A leucine, set in a helix among the arginines of a largely basic surface, marked the binding site on the target, small ribosomal subunit protein uS9.

Target sequence: MSETVFAATGRRKEAVARINLKVGGGKFLVNNKSLKDYVKRDTLVDLVNAPMVQTETIGKLDIICRVKGGGLSGQAGAIRLALSRALAELDADLHSTLRKNGFLTRDPRAVERKKYGQPKARKRFQYSKR

The starting binder was a three-helix miniprotein of 91 residues: GLNERILENLDRLFDQYLGVKNRFEELKKEENPSIEELKQLFYKIDTIAQEHMEIPKSEDPDIEKKRRRYAKKYDKLFEQLLNFIDELERQ

Predicted starting complex, target first:
């Protein structure tokens, strides 16, 4: 078993999550509770687990997470981002998959370099109903 | 200018939000909407909200007022999708 631990942080609104993960047997603790016991709602469990489902790593990792601030919904989003970032550190091949599927946000510097946007009016026209 | 880039990024994300919102409204009308598609919309609105937070802040108070208005819409749609999926899965 690997002893290497990968750490990352994620934020959503006021919520901040920090994750430590390693290869393991599927343990997922959030503030000393299981993921399900902490977030309670199955749909939030699914949100948090989605990066591992997409990368086929669910059940293969041990994850310890500390989260604070915001509400449970925001905390779940912060955990998902932290987990996605830690997965990308674990295996660089996963980075492309995670970014393609929207689990990693853009680099803050890349956002400042401007992605050419489109006028709002053009987008509204596309979605208008007659 | 920097403010023009900030506005373009705010509006780009809002256009994506409109796509998610419109598709959600269509799925709500279906007799048996796809839970998997609803979950993909749910994941996408979460990503939109996180990208929104990472857009650099502006000194222009009108831009920051728009940022806050968009953030409220993202939060509302997030909660609507969360509640709708929860209810469907209880059935």
């Amino acid at each position: 078993m690997s002893e290497t631990v990968f750490a990352a942080t994620g934020r959503r609104k006021e919520a901040v999550a920090r994750i430590n993960l390693k290869v393991g047997g599927g343990k997922f603790l959030v503030n000393n509770k299981s993921l399900k016991d902490y977030v309670k709602r199955d749909t939030l469990v699914d949100l948090v687990n989605a990066p591992m489902v997409q990368t086929e790593t669910i059940g293969k990792l041990d994850i310890i997470c500390r989260v604070k601030g915001g509400g449970l919904s925001g905390q779940a989003g912060a955990i998902r981002l932290a987990l996605s970032r830690a997965l990308a550190e674990l295996d660089a091949d996963l980075h492309s998959t995670l970014r393609k599927n929207g689990f990693l946000t853009r680099d803050p510097r890349a956002v400042e370099r401007k992605k050419y946007g489109q006028p709002k009016a053009r987008k509204r026209f596309q979605y208008s109903k007659r | 200018g920097l403010n023009e880039r900030i506005l373009e990024n705010l509006d780009r994300l809002f256009d994506q939000y409109l796509g998610v919102k419109n598709r959600f409204e269509e799925l709500k009308k279906e007799e048996n909407p796809s839970i998997e598609e609803l979950k993909q919309l749910f994941y996408k609105i979460d990503t939109i909200a996180q990208e929104h937070m990472e857009i650099p802040k502006s000194e222009d108070p009108d831009i920051e007022k728009k940022r806050r208005r968009y953030a409220k819409k993202y939060d509302k749609l997030f909660e609507q999708l969360l509640n709708f999926i929860d209810e469907l899965e209880r059935q």

All structures and outcomes here were computed, and none was measured in an assay. Each variant was made by swapping binder residues in the working design, the best so far, and was compared with it.

The first variant changed aspartate 75 to isoleucine and asparagine 83 to glutamate. The aspartate had formed a salt bridge with target Lys13, and the asparagine a hydrogen bond with target Arg41. With both swaps in place, the binder was predicted to fall far below the starting design. It could not be placed reliably, and either lost contact might have been responsible.

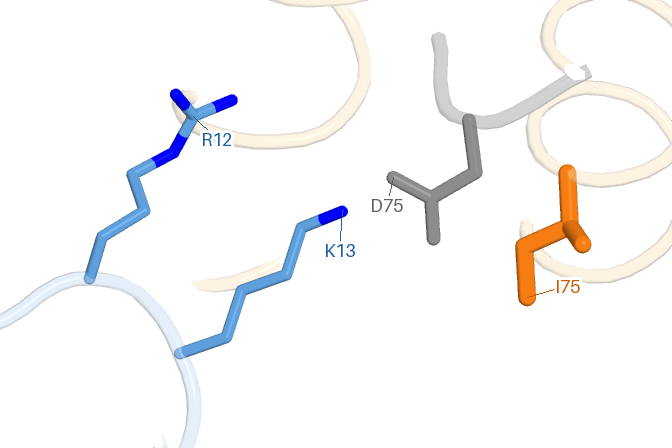
Aspartate 75 (gray) to isoleucine (orange), with target Arg12 and Lys13 (blue). In every panel, a dashed line is a polar contact in that particular model; the text goes by what most predictions agree on, which may be fewer bonds.

Next came glutamate 8 to lysine and isoleucine 85 to asparagine. Only the isoleucine had a steady partner, target Thr43. Predicted binding was greatly weakened. No dependable complex emerged, possibly because a nonpolar contact became polar, although neither swap was tested alone.

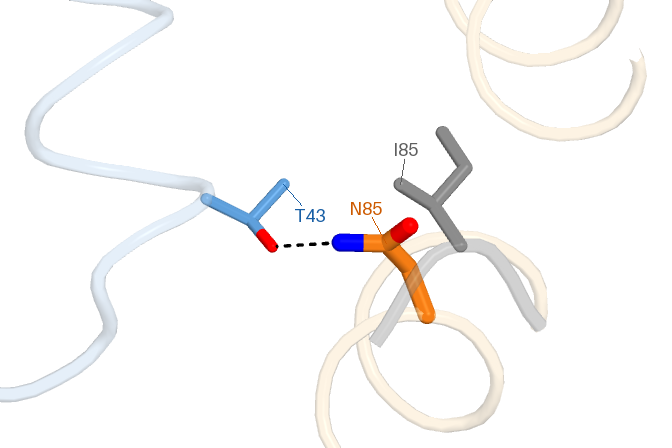
Isoleucine 85 to asparagine, with target Thr43.

Leucine 18 to glutamate was paired with methionine 53 to glutamate. The leucine had no lasting contact, while the methionine lay against target Arg11, Arg12 and Lys13. The pair seemed to help in the model, and both swaps entered the working design. Glu53 formed a salt bridge with target Arg12 and a hydrogen bond to the Lys13 backbone. An acid plausibly suited this basic stretch, though Glu18 may also have contributed.

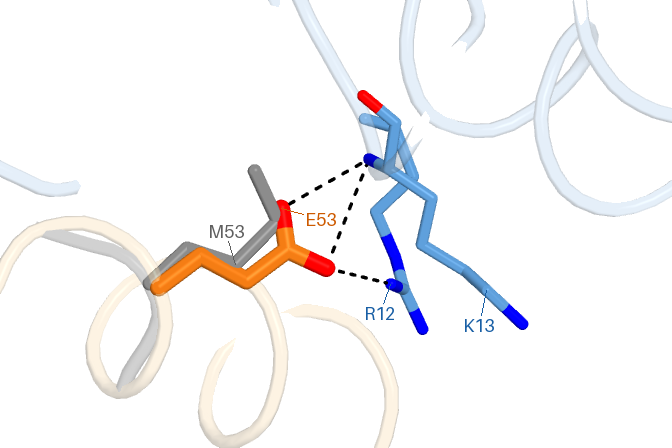
Methionine 53 to glutamate, with target Arg12 and Lys13.

Lysine 39 to aspartate and glutamate 79 to glutamine altered a salt-bridge partner of target Asp46 and a hydrogen-bond partner of target Ser73, respectively. This variant was predicted to underperform the working design by a wide margin. Its placement was uncertain. Setting one aspartate opposite another was a likely cause, but the two effects could not be separated.

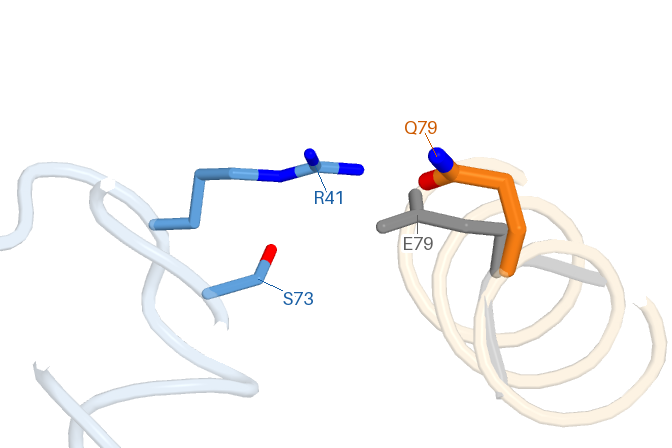
Glutamate 79 to glutamine, with target Arg41 and Ser73.

Asparagine 3 to aspartate changed a first-helix residue with no steady hold on the target. Computed binding was essentially unchanged. The aspartate found no partner either.

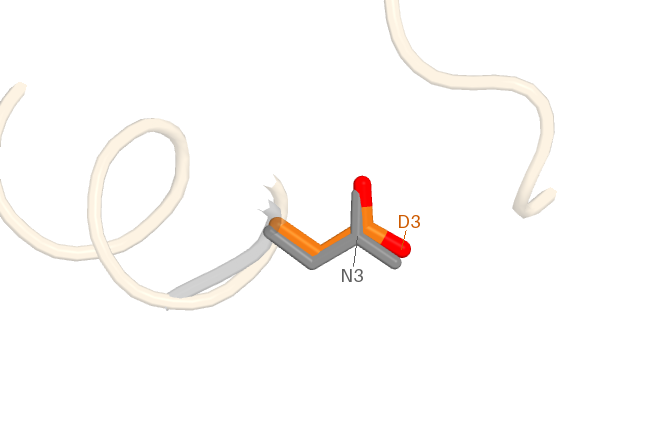
Asparagine 3 to aspartate, with no target residue nearby.

Aspartate 75 to isoleucine was then tried alone, at a third-helix position that now bridged to both target Arg12 and Lys13. The swap appeared to hurt predicted binding severely. No reliable arrangement was found, which suggested that these two cations needed a carboxylate opposite them.

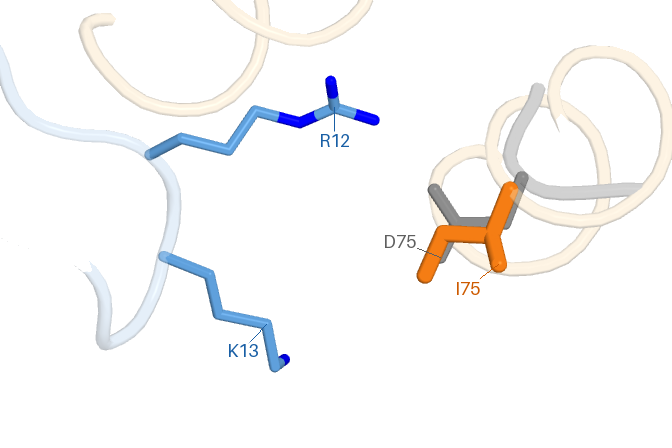
Aspartate 75 to isoleucine, with target Arg12 and Lys13.

Glutamate 51 to glutamine neutralized a second-helix residue resting on target Thr105. With the amide in place, the binder roughly matched the working design in the prediction. The contact persisted, so it apparently required no charge.

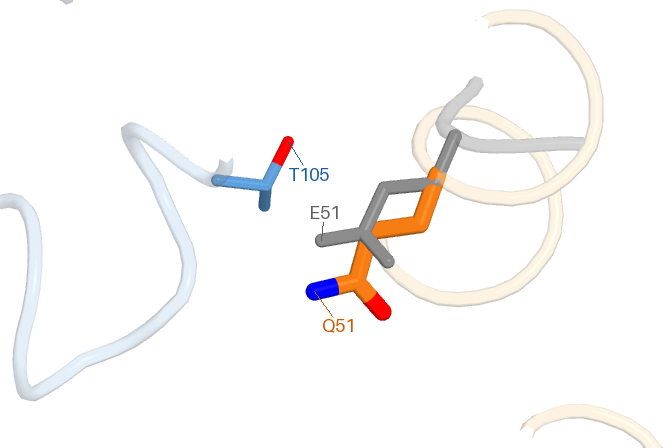
Glutamate 51 to glutamine, with target Thr105.

Leucine 2 to valine accompanied glutamate 54 to glutamine. The leucine had no regular partner, whereas the glutamate paired with target Arg85 and hydrogen-bonded to target Thr105. Predicted binding was much weaker. Gln54 kept the hydrogen bond but lost the salt bridge, and the binder shifted, parting its Asp75 from target Arg12. The missing charge was the likelier cause, though it was not isolated.

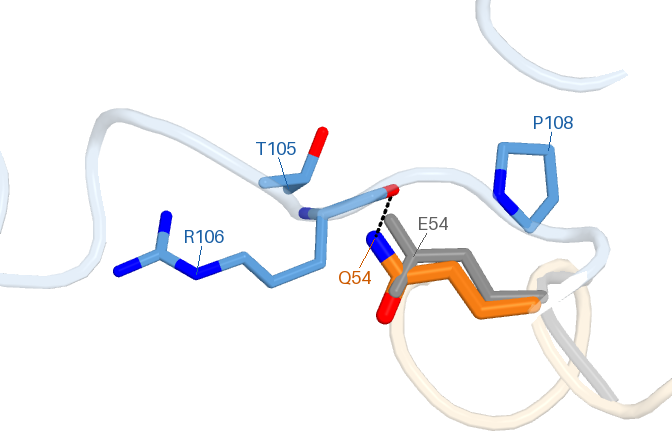
Glutamate 54 to glutamine, with target Thr105, Arg106 and Pro108.

Glutamate 79 to tyrosine replaced the third-helix residue that hydrogen-bonded to target Ser73. In the model, the swap seemed to do considerable harm. The tyrosine reached target Leu72 and the Ser73 backbone, but the binder moved and its Tyr43 lost hold of target Asp46 and Ala50. Accommodating the ring probably cost more than its new contacts returned.

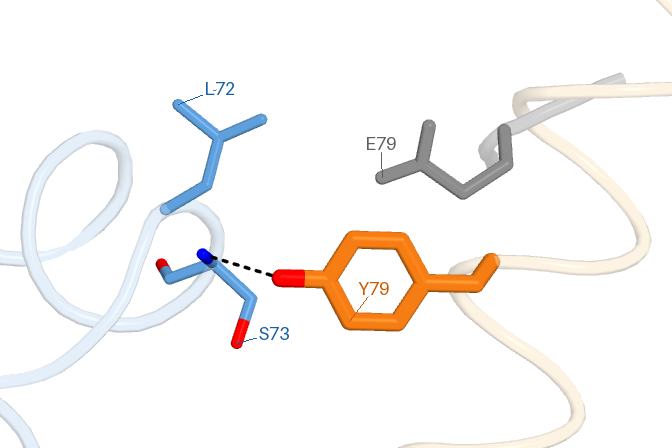
Glutamate 79 to tyrosine, with target Leu72 and Ser73.

Glutamate 54 to aspartate and aspartate 86 to glutamate varied length while conserving charge. The former residue had engaged target Arg85 and Thr105, the latter target Arg41 and Thr43. With these swaps, the binder was predicted to trail the working design. Asp54 lost its salt bridge and only grazed target Thr105 and Arg106, while Glu86 kept its bridge but lost the hydrogen bond to Thr43. Reach seemed to matter at one or both positions.

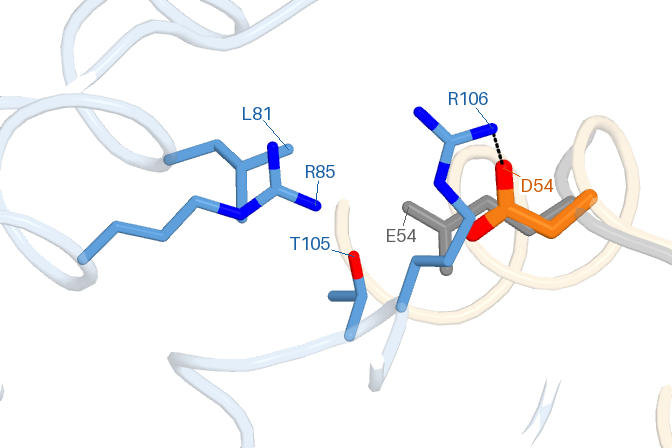
Glutamate 54 to aspartate, with target Arg85, Thr105 and Arg106.

Glutamine 50 to glutamate came with phenylalanine 78 to tyrosine. The glutamine had touched target Arg12 and bonded to the Gly77 backbone, and the ring had lain against target Leu47 and Ser73. Computed binding was weakened. Glu50 rested on target Leu81 without the backbone bond, and Tyr78 left Leu47 while bonding to the Ser73 backbone. Either the loss of an amide donor or the loss of nonpolar packing could have explained this.

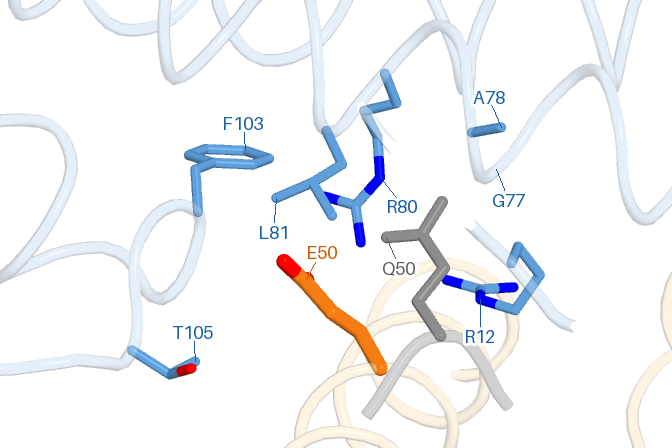
Glutamine 50 to glutamate, with target Arg12, Gly77 and Leu81 among its neighbours.

Glutamate 89 to arginine reversed a charge near the end of the third helix, close to target Asp46. The swap seemed to help predicted binding greatly and was carried forward. Arg89 formed a salt bridge with that aspartate, hydrogen-bonded to target Thr43 and leaned on target Asp42. Turning repulsion into attraction probably outweighed losses elsewhere, including the bridge from Glu53 to target Arg12.

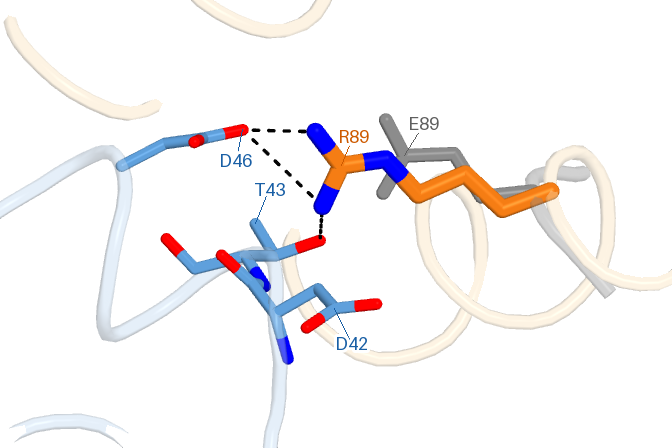
Glutamate 89 to arginine, with target Asp42, Thr43 and Asp46.

Glutamine 16 to glutamate altered a first-helix position without a stable contact. With it in place, the binder was computed to be about level with the working design. The added charge remained unpaired with the target.

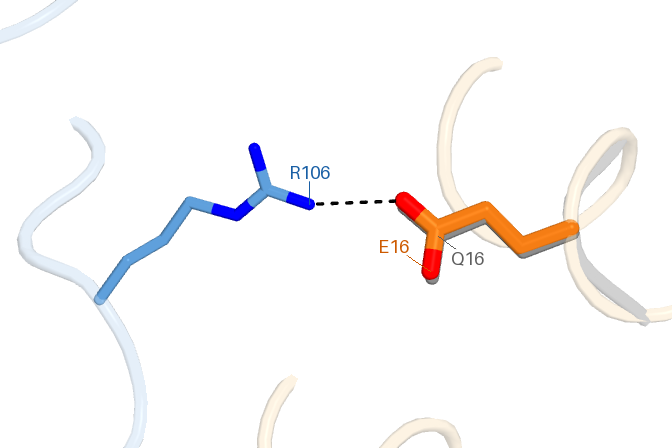
Glutamine 16 to glutamate, with target Arg106.

Arginine 12 to lysine changed a binder cation lying near target Arg106. Predicted binding stayed about the same. The binder shifted and the like charges separated, suggesting that their proximity had cost little.

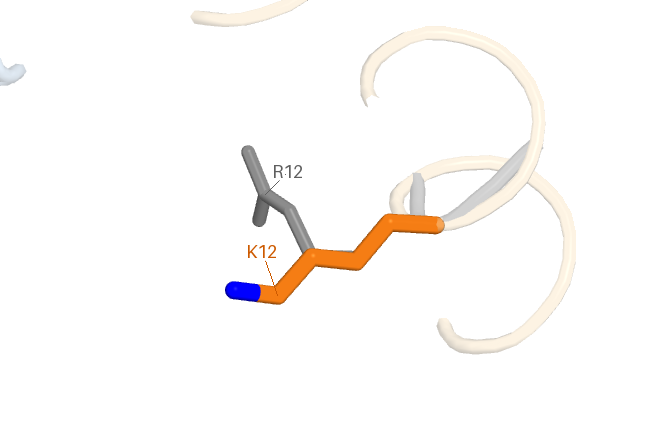
Arginine 12 to lysine, with no target residue nearby.

Aspartate 46 to asparagine, on the binder's second helix, neutralized a residue that bridged to target Arg12 and Arg80 and touched target Leu47. The swap appeared to help in the calculation and joined the working design. Asn46 kept only the leucine contact, but the binder resettled and its Gln50 gained hydrogen bonds to the backbone of target Arg11 and Gly77. These bonds, and a smaller cost of stripping water from a neutral group, may have repaid the lost salt bridges.

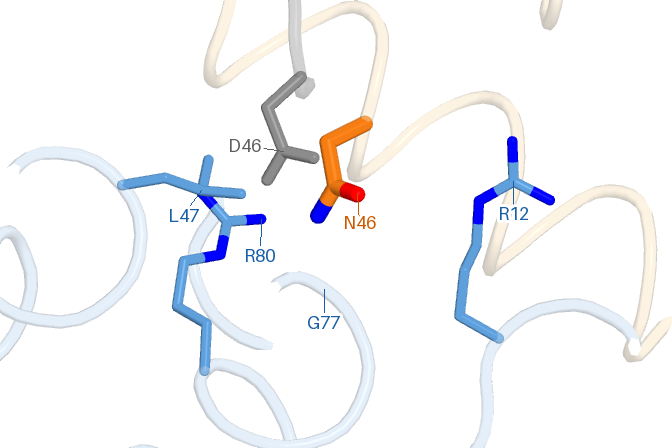
Aspartate 46 to asparagine, with target Arg12, Leu47, Gly77 and Arg80.

Arginine 5 to glutamate reversed the charge of a residue paired with target Glu112. With this swap, the binder was predicted to perform much like the working design. It shifted, and Glu5 merely brushed target Lys114, so that salt bridge seemed dispensable.

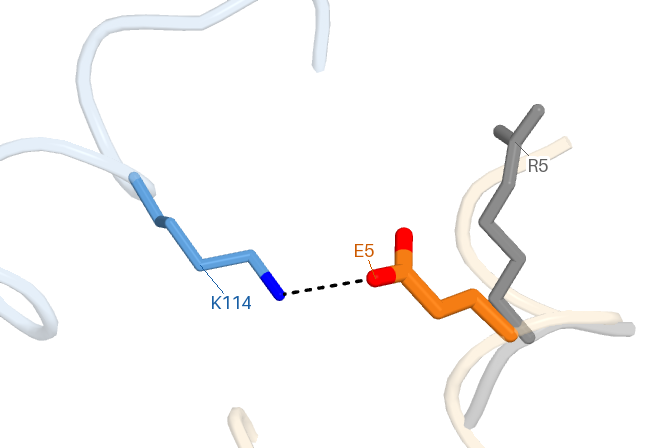
Arginine 5 to glutamate, with target Lys114.

Arginine 89 to lysine exchanged the cation facing target Asp42, Thr43 and Asp46. Modelled binding was little changed. Lysine preserved the hydrogen bond and the salt bridge, which were probably the useful interactions.

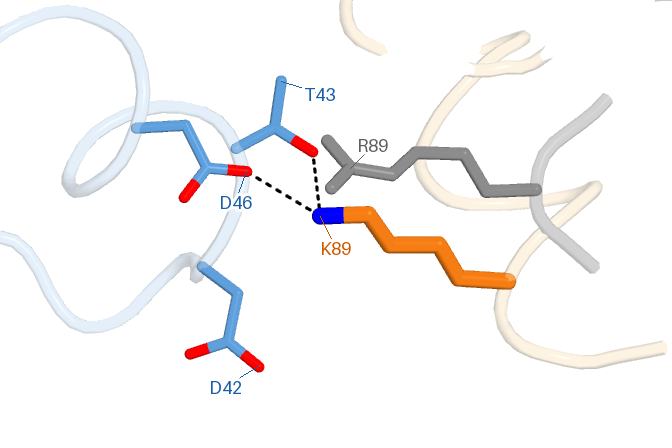
Arginine 89 to lysine, with target Asp42, Thr43 and Asp46.

Glutamate 18 to phenylalanine replaced a residue that scarcely reached target Arg130. The swap seemed to do little to predicted binding. The ring made no steady contact, and this tolerance hinted that Glu53 had supplied the earlier joint gain.

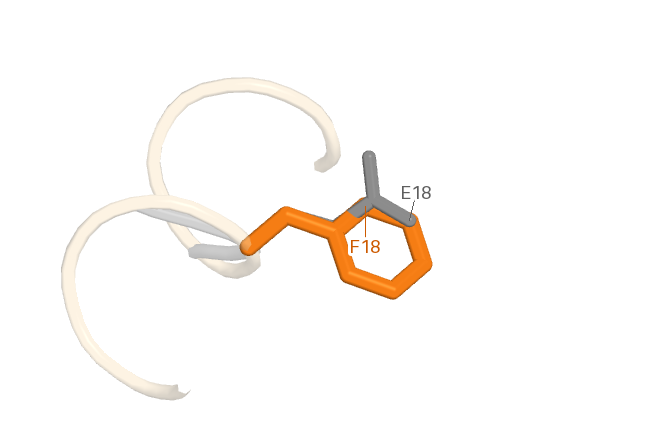
Glutamate 18 to phenylalanine, with no target residue nearby.

Arginine 69 to lysine changed a third-helix residue that lay against target Arg130 and bonded to its backbone. With lysine in place, the binder was expected to roughly equal the working design. Both contacts disappeared, so they had presumably added little.

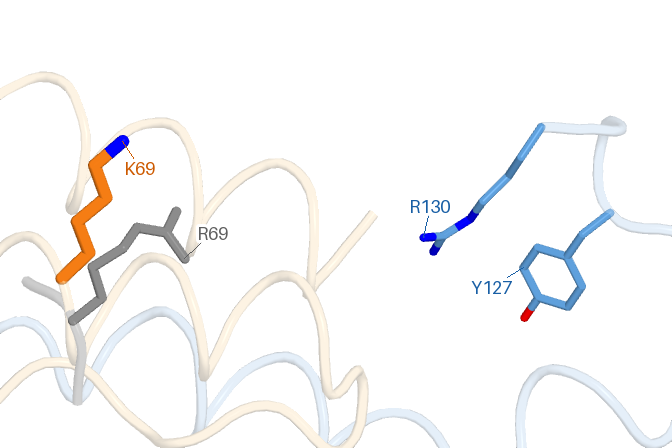
Arginine 69 to lysine, with target Tyr127 and Arg130.

The best design overall therefore carried leucine 18 to glutamate, aspartate 46 to asparagine, methionine 53 to glutamate and glutamate 89 to arginine. It was predicted to bind far better than the start, with a confidently modelled interface.

Final sequence: GLNERILENLDRLFDQYEGVKNRFEELKKEENPSIEELKQLFYKINTIAQEHEEIPKSEDPDIEKKRRRYAKKYDKLFEQLLNFIDELRRQ

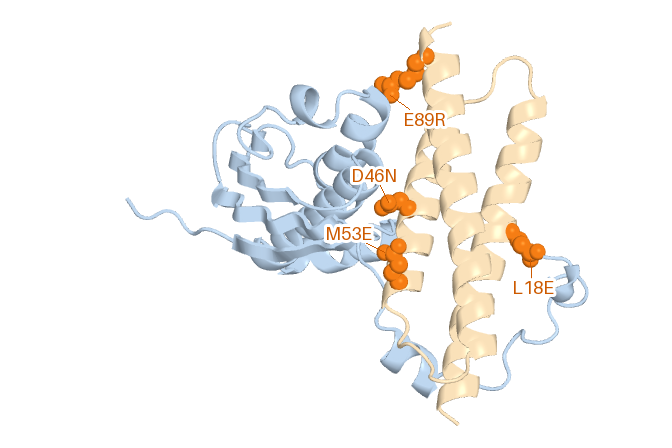
The final complex, with the target pale blue, the binder pale orange and the changed side chains as orange spheres.

The predictions favored a binder whose second and third helices matched the target's charges patch by patch. Acids suited position 75 and probably 53, facing target Arg12 and Lys13, and a full-length glutamate appeared best at 54, facing target Arg85. The target's Asp46 called for arginine or lysine at 89 and probably lysine at 39. Charge pairing had its limit at binder position 46, where neutral asparagine was preferred despite two neighbouring target arginines.

Binder Phe42, Tyr43 and Phe78 covered the target's Leu47, while Gln50 and Asp86 supplied hydrogen bonds, although none of these was varied alone. The predictions argued against a hydrocarbon at 75, a bulky ring at 79 and acids opposite target Asp46, while single swaps in the first helix and at positions 51 and 69 made little difference.